The binder covered a patch of β-strands and connecting loops on a copper-binding protein from Rhodobacterales, where an open strand edge ran beside hydrophobic side chains and several acidic ones. All structures and binding effects described here were computed, not measured.

Target sequence: MTVRMLCRIAPALCALALSPALAQDQESGRVGSGAPEDFFMEITRGEDGAPVIEPEQFDLALGGYYRFNVVCPEELTSETGYHFEVTELLENSHIRLLSIGETDVEFYMQGLTFRAIQCDESGTARFSFHPMRPGVYPIYVRDQGVPPEEVYGRVVVE

Starting minibinder sequence: SLRYLQRATFLFVRRLARDTGLELRLSEDELARRFEEIAPGRYAVDVPLYTAEGRARRVKIHQN

In silico complex, binder last:
């Protein structure tokens, strides 16, 4: 019973725990035929008020199909939101789909696309893409301070 | 030019709406009229996008 309970509960819980991402996609409408591999960068407030990201590194395969989920913390406003920037990754990727969850967002444009997203409340902003060139691409997340506090991450494509 | 930025913004928001399954109700000209210069050479526009239930999701676009 104990071993059967643990095996039964663990597999079911893992499968059910992953369902929220798929349910959100269903609510946002149908996107492409192949599902991207989701990964999540959580932004939180550090003890000194500076932004913290977790994890700080993402390892992707060249030509894979991914969705970058930027998870914004609670109790943000348009004046306290975090600015997320991945310009170099976007310049070296084929962006397939843009998706926003149940949240208000700001986009900072570059040409016909974007270079940065600002979260103005808790929730998730996301984009799906194929990385098209190997490299190490910086992630920048900063607050709206003067001067801003900033944290760095990276996306490694190989 | 400002006209180029307004058109680029419209195309982006139309793509965002389609990809997210939201409705863009502003025409290109209506969106262009909502552009605000928030600093010299920097513009912003608030664009409501609507769910099937009619609830608005606000997207602000920054251009320069």
């Amino acid at each position: 019973m104990t071993v059967r309970m643990l095996c039964r509960i663990a597999p079911a819980l893992c499968a059910l725990a992953l369902s929220p991402a798929l349910a959100q996609d269903q609510e946002s409408g149908r996107v492409g035929s192949g599902a991207p591999e989701d990964f999540f960068m959580e932004i939180t407030r550090g003890e000194d008020g500076a932004p913290v990201i977790e994890p700080e590194q993402f390892d992707l395969a060249l030509g894979g199909y991914y969705r970058f989920n930027v998870v914004c913390p609670e109790e943000l406003t348009s004046e306290t939101g975090y600015h997320f920037e991945v310009t170099e990754l976007l310049e070296n990727s084929h962006i397939r789909l843009l998706s926003i969850g149940e949240t208000d967002v700001e986009f900072y444009m570059q040409g016909l696309t974007f270079r940065a997203i600002q979260c103005d409340e808790s929730g998730t902003a996301r984009f799906s893409f194929h990385p098209m060139r190997p490299g190490v691409y910086p992630i920048y997340v900063r607050d709206q301070g003067v001067p801003p506090e900033e944290v760095y991450g990276r996306v490694v494509v190989e | 030019s400002l006209r180029y930025l307004q058109r680029a913004t419209f195309l982006f928001v139309r793509r965002l709406a389609r990809d997210t399954g939201l409705e863009l109700r502003l025409s290109e000209d209506e969106l262009a009229r909502r552009f605000e210069e928030i600093a010299p050479g920097r513009y912003a526009v608030d664009v409501p996008l609507y769910t099937a239930e009619g609830r608005a999701r606000r997207v602000k676009i920054h251009q320069n």

Below, residues numbered up to 64 belong to the binder, and higher numbers to the target. The binder's third strand paired with the backbone of target Val105, Phe107 and Met109, placing Val59 and Ile61 against their side chains. Its first helix lay alongside, with Phe12 and Leu16 resting on target Leu98 and Phe107. This sequence was the first working design.

The mutation D19N was predicted to strengthen binding. In the helix, Asp19 had touched target Leu97 and Leu98 and hydrogen-bonded to the Leu98 backbone. Asn19 kept only the hydrogen bond, while Ala8 gained contacts with target Gly111 and Leu112 and some others lapsed. A neutral amide can both donate and accept hydrogen bonds, but the contacts gave no clear cause for the gain. This became the working design.

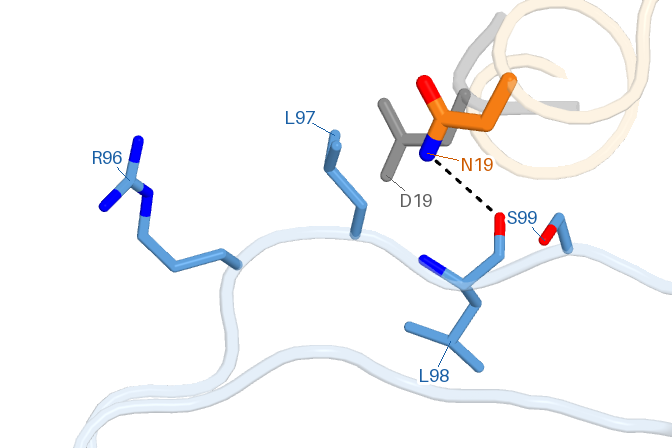
D19N beside target Arg96, Leu97, Leu98 and Ser99, with the old side chain gray, the new one orange and target residues blue. The close-ups each come from a single predicted structure, whose polar contacts are dashed; the text counts only contacts that most of the models share.

With T9A/T20N, predicted binding was weaker. Both sites lay in the helix. Ala9 lost threonine's glancing contact with target Met109. Asn20 added hydrogen bonds to Leu98 and Ser99 but no longer packed against Ile100. The polar contacts may not have repaid the lost packing, although neither mutation was tested alone. The pair was dropped.

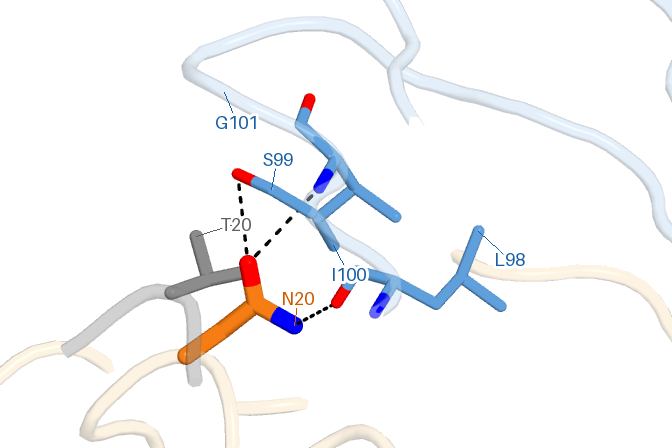
T20N beside target Leu98, Ser99, Ile100 and Gly101.

E53Q/K60R gave stronger predicted binding and was carried forward. Loop residue 53 made no lasting target contact in either form. Arg60, like lysine, paired with the backbone of target Val105 and Phe107 and lay against Glu106. The unchanged contacts did not explain the result, though removing a negative charge may have suited this acidic site.

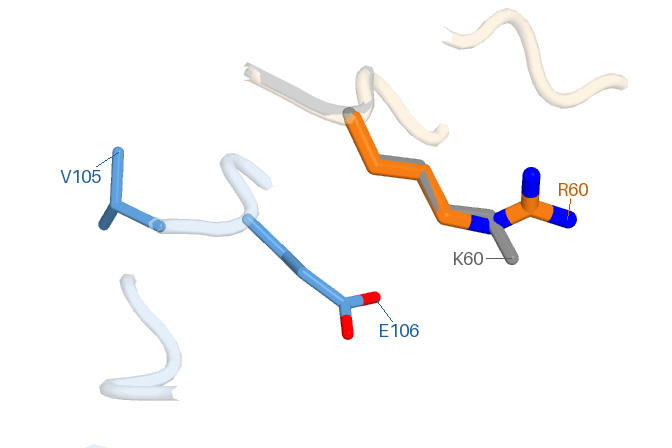
K60R beside target Val105 and Glu106.

Y4F/T20S was predicted to strengthen binding greatly. Near the start of the helix, Phe4 lay against target Leu112, whereas tyrosine had touched Gly111. Ser20 preserved threonine's packing and backbone hydrogen bond with Ile100. Binder Leu16 and Leu22 now also reached Ile100, and Arg15 bonded to the backbone of target Arg96. Better hydrophobic packing at both ends of the helix was a plausible cause, but the credit could not be divided. Both mutations joined the working design.

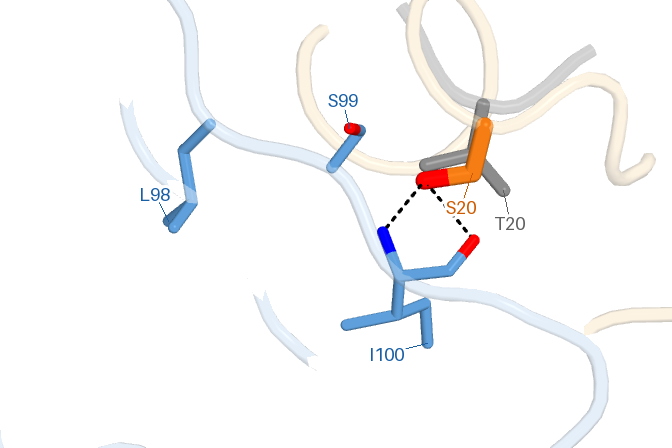
T20S beside target Leu98, Ser99 and Ile100.

R15L/Q63S left predicted binding about the same and was not kept. Leu15 lost the helix's hydrogen bond to target Arg96. At the strand's end, Gln63 had touched Met109 and Gly111 and bonded to the Gly111 backbone, whereas serine only grazed Met109. Those bonds seemed dispensable, unless a new salt bridge from Arg60 to target Glu106 compensated.

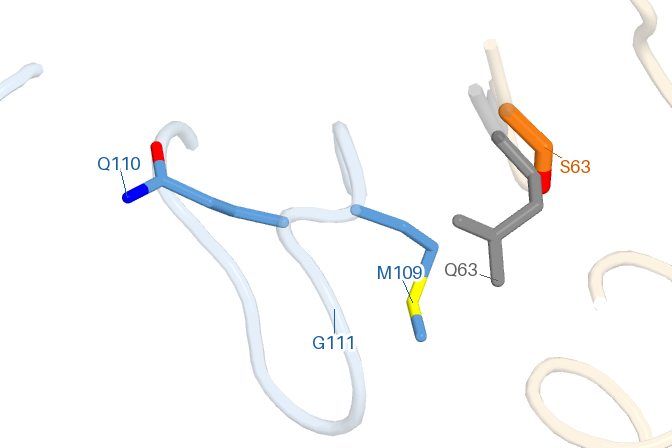
Q63S beside target Met109, Gln110 and Gly111.

Q63W also made little difference to predicted binding. Tryptophan still lay against target Met109 and Gly111 but lacked glutamine's hydrogen bond. The large ring apparently fitted without offering a net benefit, and Gln63 stayed.

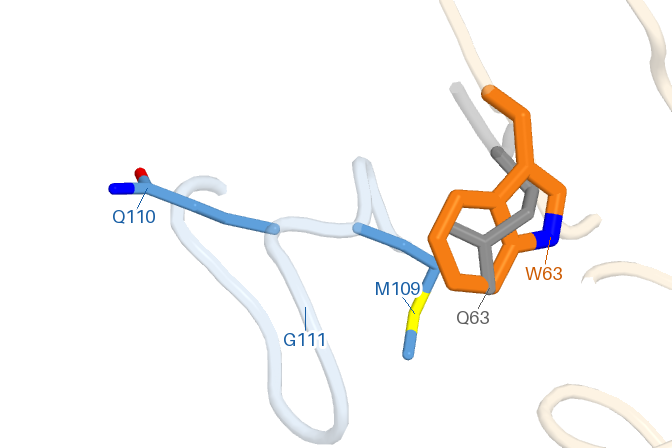
Q63W beside target Met109, Gln110 and Gly111.

For N19T/I61N, predicted binding was much weaker. Thr19 retained the hydrogen bond to target Leu98, but Asn61 scarcely reached Phe107 and Met109, against which isoleucine had packed. The binder shifted, and its helix lost contacts with Leu112 and Arg96. A polar amide is a poor partner for these hydrophobic side chains, making I61N the likelier cause, although it was not isolated. The design was discarded.

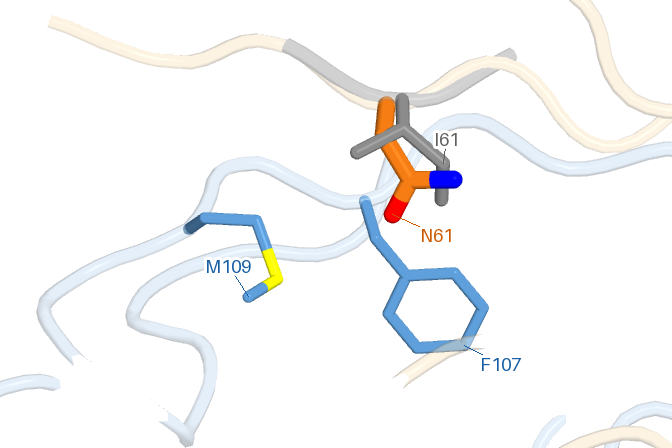
I61N beside target Phe107 and Met109.

Q63V was predicted to leave binding essentially unchanged. The short valine lost target Gly111 and only brushed Met109, which binder Thr9 now contacted. This again suggested that position 63 contributed little, and the working design stood.

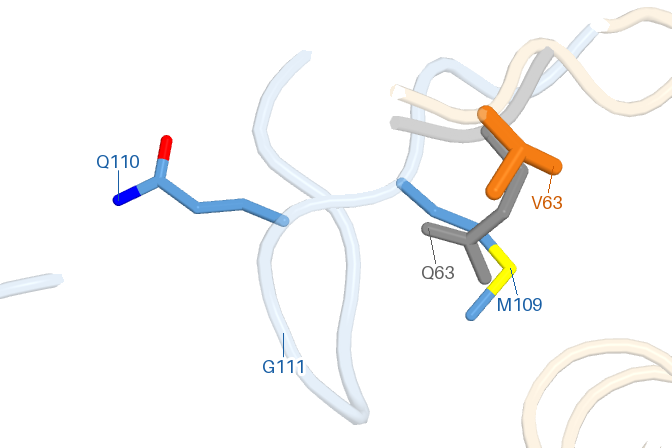
Q63V beside target Met109, Gln110 and Gly111.

Predicted binding with N19W was similar to that of the working design. Tryptophan exchanged the hydrogen bond to the target's Leu98 backbone for packing against Leu97. Either the two interactions were of similar value or neither mattered much. Asn19 was retained.

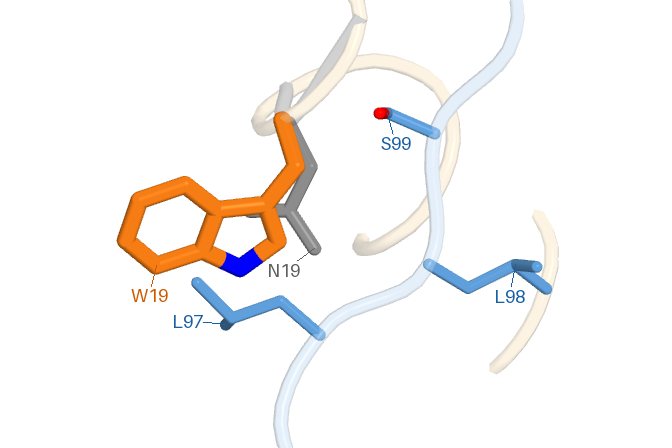
N19W beside target Leu97, Leu98 and Ser99.

N19I/N64Y produced no clear change in predicted binding. Ile19 traded the Leu98 hydrogen bond for contact with target Leu97 and Ser99. The terminal Asn64 had only skimmed the target, whereas tyrosine lay against Tyr108 and Gln110 and paired with the Met109 backbone. Losses elsewhere, including Phe12's contact with target Phe114, may have offset these additions. Neither mutation was kept.

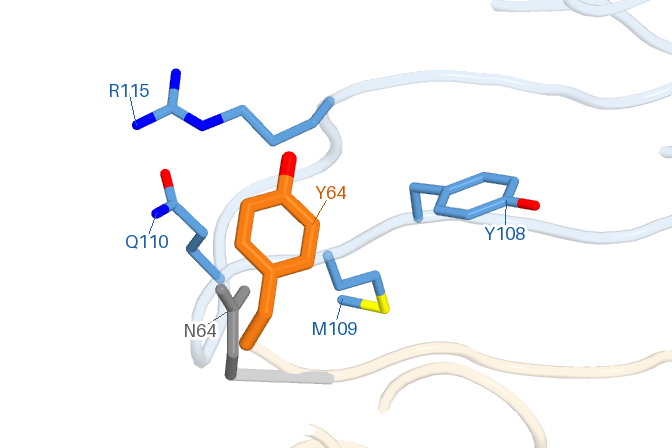
N64Y beside target Tyr108, Met109, Gln110 and Arg115.

With R58K, predicted binding held steady. Lysine preserved the strand's backbone hydrogen bonds to target Asp104 and Val105 but lost arginine's salt bridges to Glu106 and Asp120. Those bridges appeared unnecessary, at least while the positive charge remained. The working design kept Arg58.

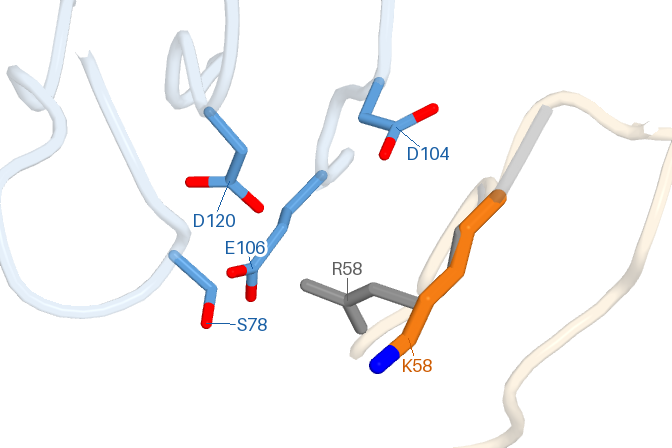
R58K beside target Ser78, Asp104, Glu106 and Asp120.

F12Y/I61P was predicted to weaken binding severely and was rejected. The binder could not be placed reliably, so its new contacts were unknown. Phe12 had sat among target Leu98, Phe107, Met109 and Phe114, where a hydroxyl could be costly to bury. Proline lacks a backbone NH and tends to distort strands. Either mutation could have disrupted the interface.

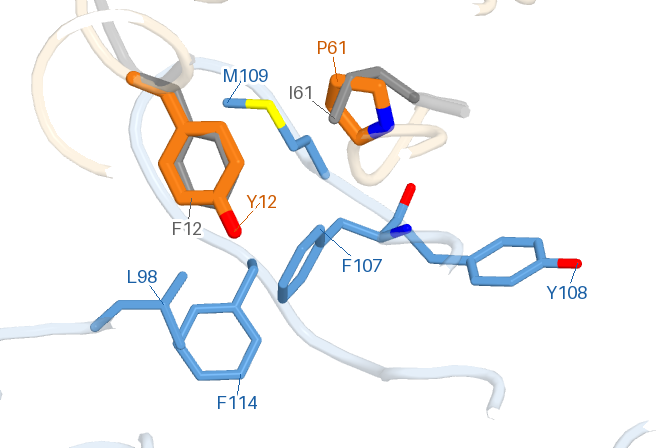
F12Y/I61P laid onto the working design's pose, beside target Leu98, Phe107, Tyr108, Met109 and Phe114.

N19W/I61S made predicted binding far weaker, again with no dependable placement, and was set aside. Because N19W alone had been tolerated, the loss pointed to I61S. Small, polar serine presumably could not cover target Phe107 and Met109 as isoleucine had, consistent with the asparagine and proline designs.

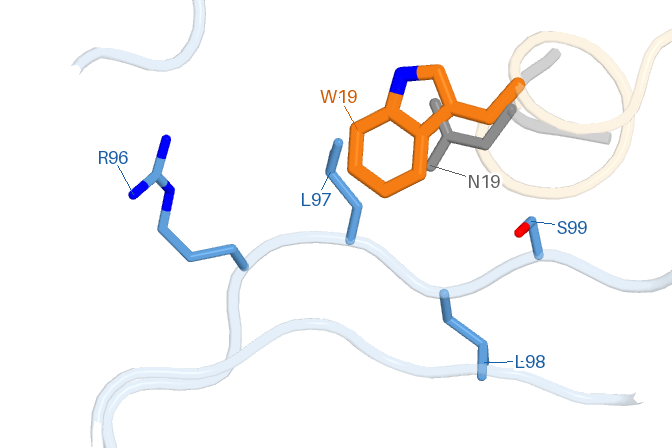
N19W laid onto the working design's pose, beside target Arg96, Leu97, Leu98 and Ser99.

N19D/Q63W left predicted binding roughly level and was not adopted. Asp19 made only faint contact with target Leu97, Leu98 and Ser99, without the hydrogen bond, while Trp63 lay against Met109 and Gly111. Since Q63W alone had been neutral, restoring aspartate seemed to cost little. Asparagine's earlier advantage may have depended on the surrounding sequence.

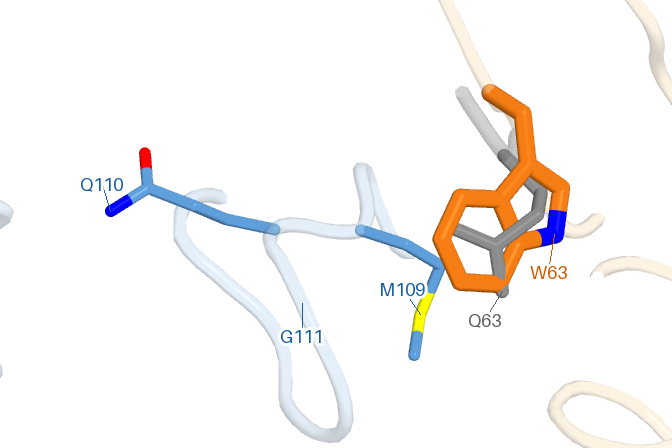
Q63W, made together with N19D, beside target Met109, Gln110 and Gly111.

R58Q/H62Y was predicted to weaken binding sharply, although both strand positions kept their backbone hydrogen bonds. Gln58 lost the salt bridges to target Glu106 and Asp120, as lysine had, but also lost the positive charge. Tyr62 still bonded to Glu106 and touched Tyr108, but lacked histidine's hydrogen bond to Tyr108. That bond had also vanished with Q63W at no evident cost, so the lost charge or the bulkier ring seemed a better explanation. The two could not be separated, and neither mutation was kept.

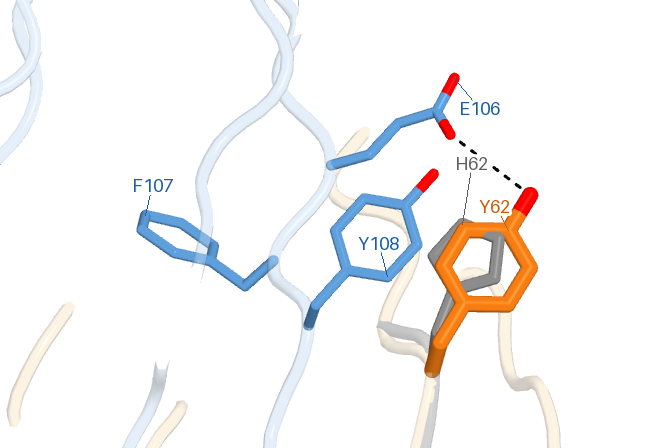
H62Y beside target Glu106, Phe107 and Tyr108.

R57K had little effect on predicted binding. At the start of the strand, lysine kept the contacts with target Glu102 and Thr103 and the salt bridge to Glu121, losing the one to Asp104. Either basic residue apparently suited these acidic loops, and Arg57 remained.

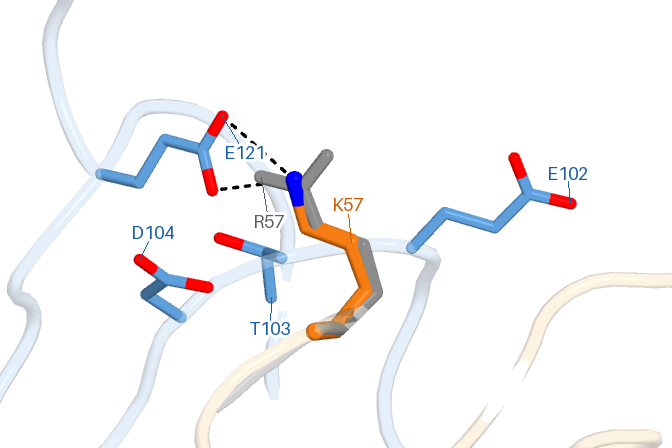
R57K beside target Glu102, Thr103, Asp104 and Glu121.

The best design overall carried Y4F/D19N/T20S/E53Q/K60R, and its predicted binding was much stronger than that of the starting design.

Final sequence: SLRFLQRATFLFVRRLARNSGLELRLSEDELARRFEEIAPGRYAVDVPLYTAQGRARRVRIHQN

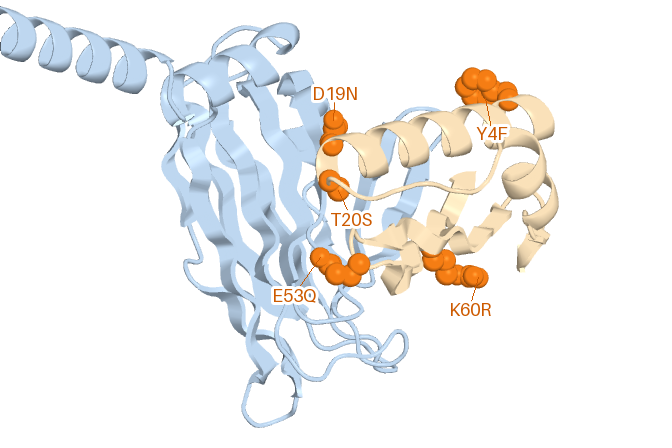
The final complex, with the target pale blue, the binder pale orange and side chains that differ from the start as orange spheres.

The predictions favored a binder that paired a strand with target Val105 through Met109 and covered the adjacent hydrophobic surface with Phe12, Leu16, Val59 and Ile61. The evidence was strongest for a hydrophobic, strand-forming residue at 61; Leu16 and Val59 were never varied. Phe4 with a small Ser20 was favored as a pair, as was Gln53 with Arg60. Basic side chains at 57 and 58 suited the target's acidic residues, while positions 19 and 63 accepted varied chemistry. The predictions argued against polar residues or proline at 61 and, less certainly because the mutations came in pairs, against tyrosine at 12 or 62 and loss of the positive charge at 58.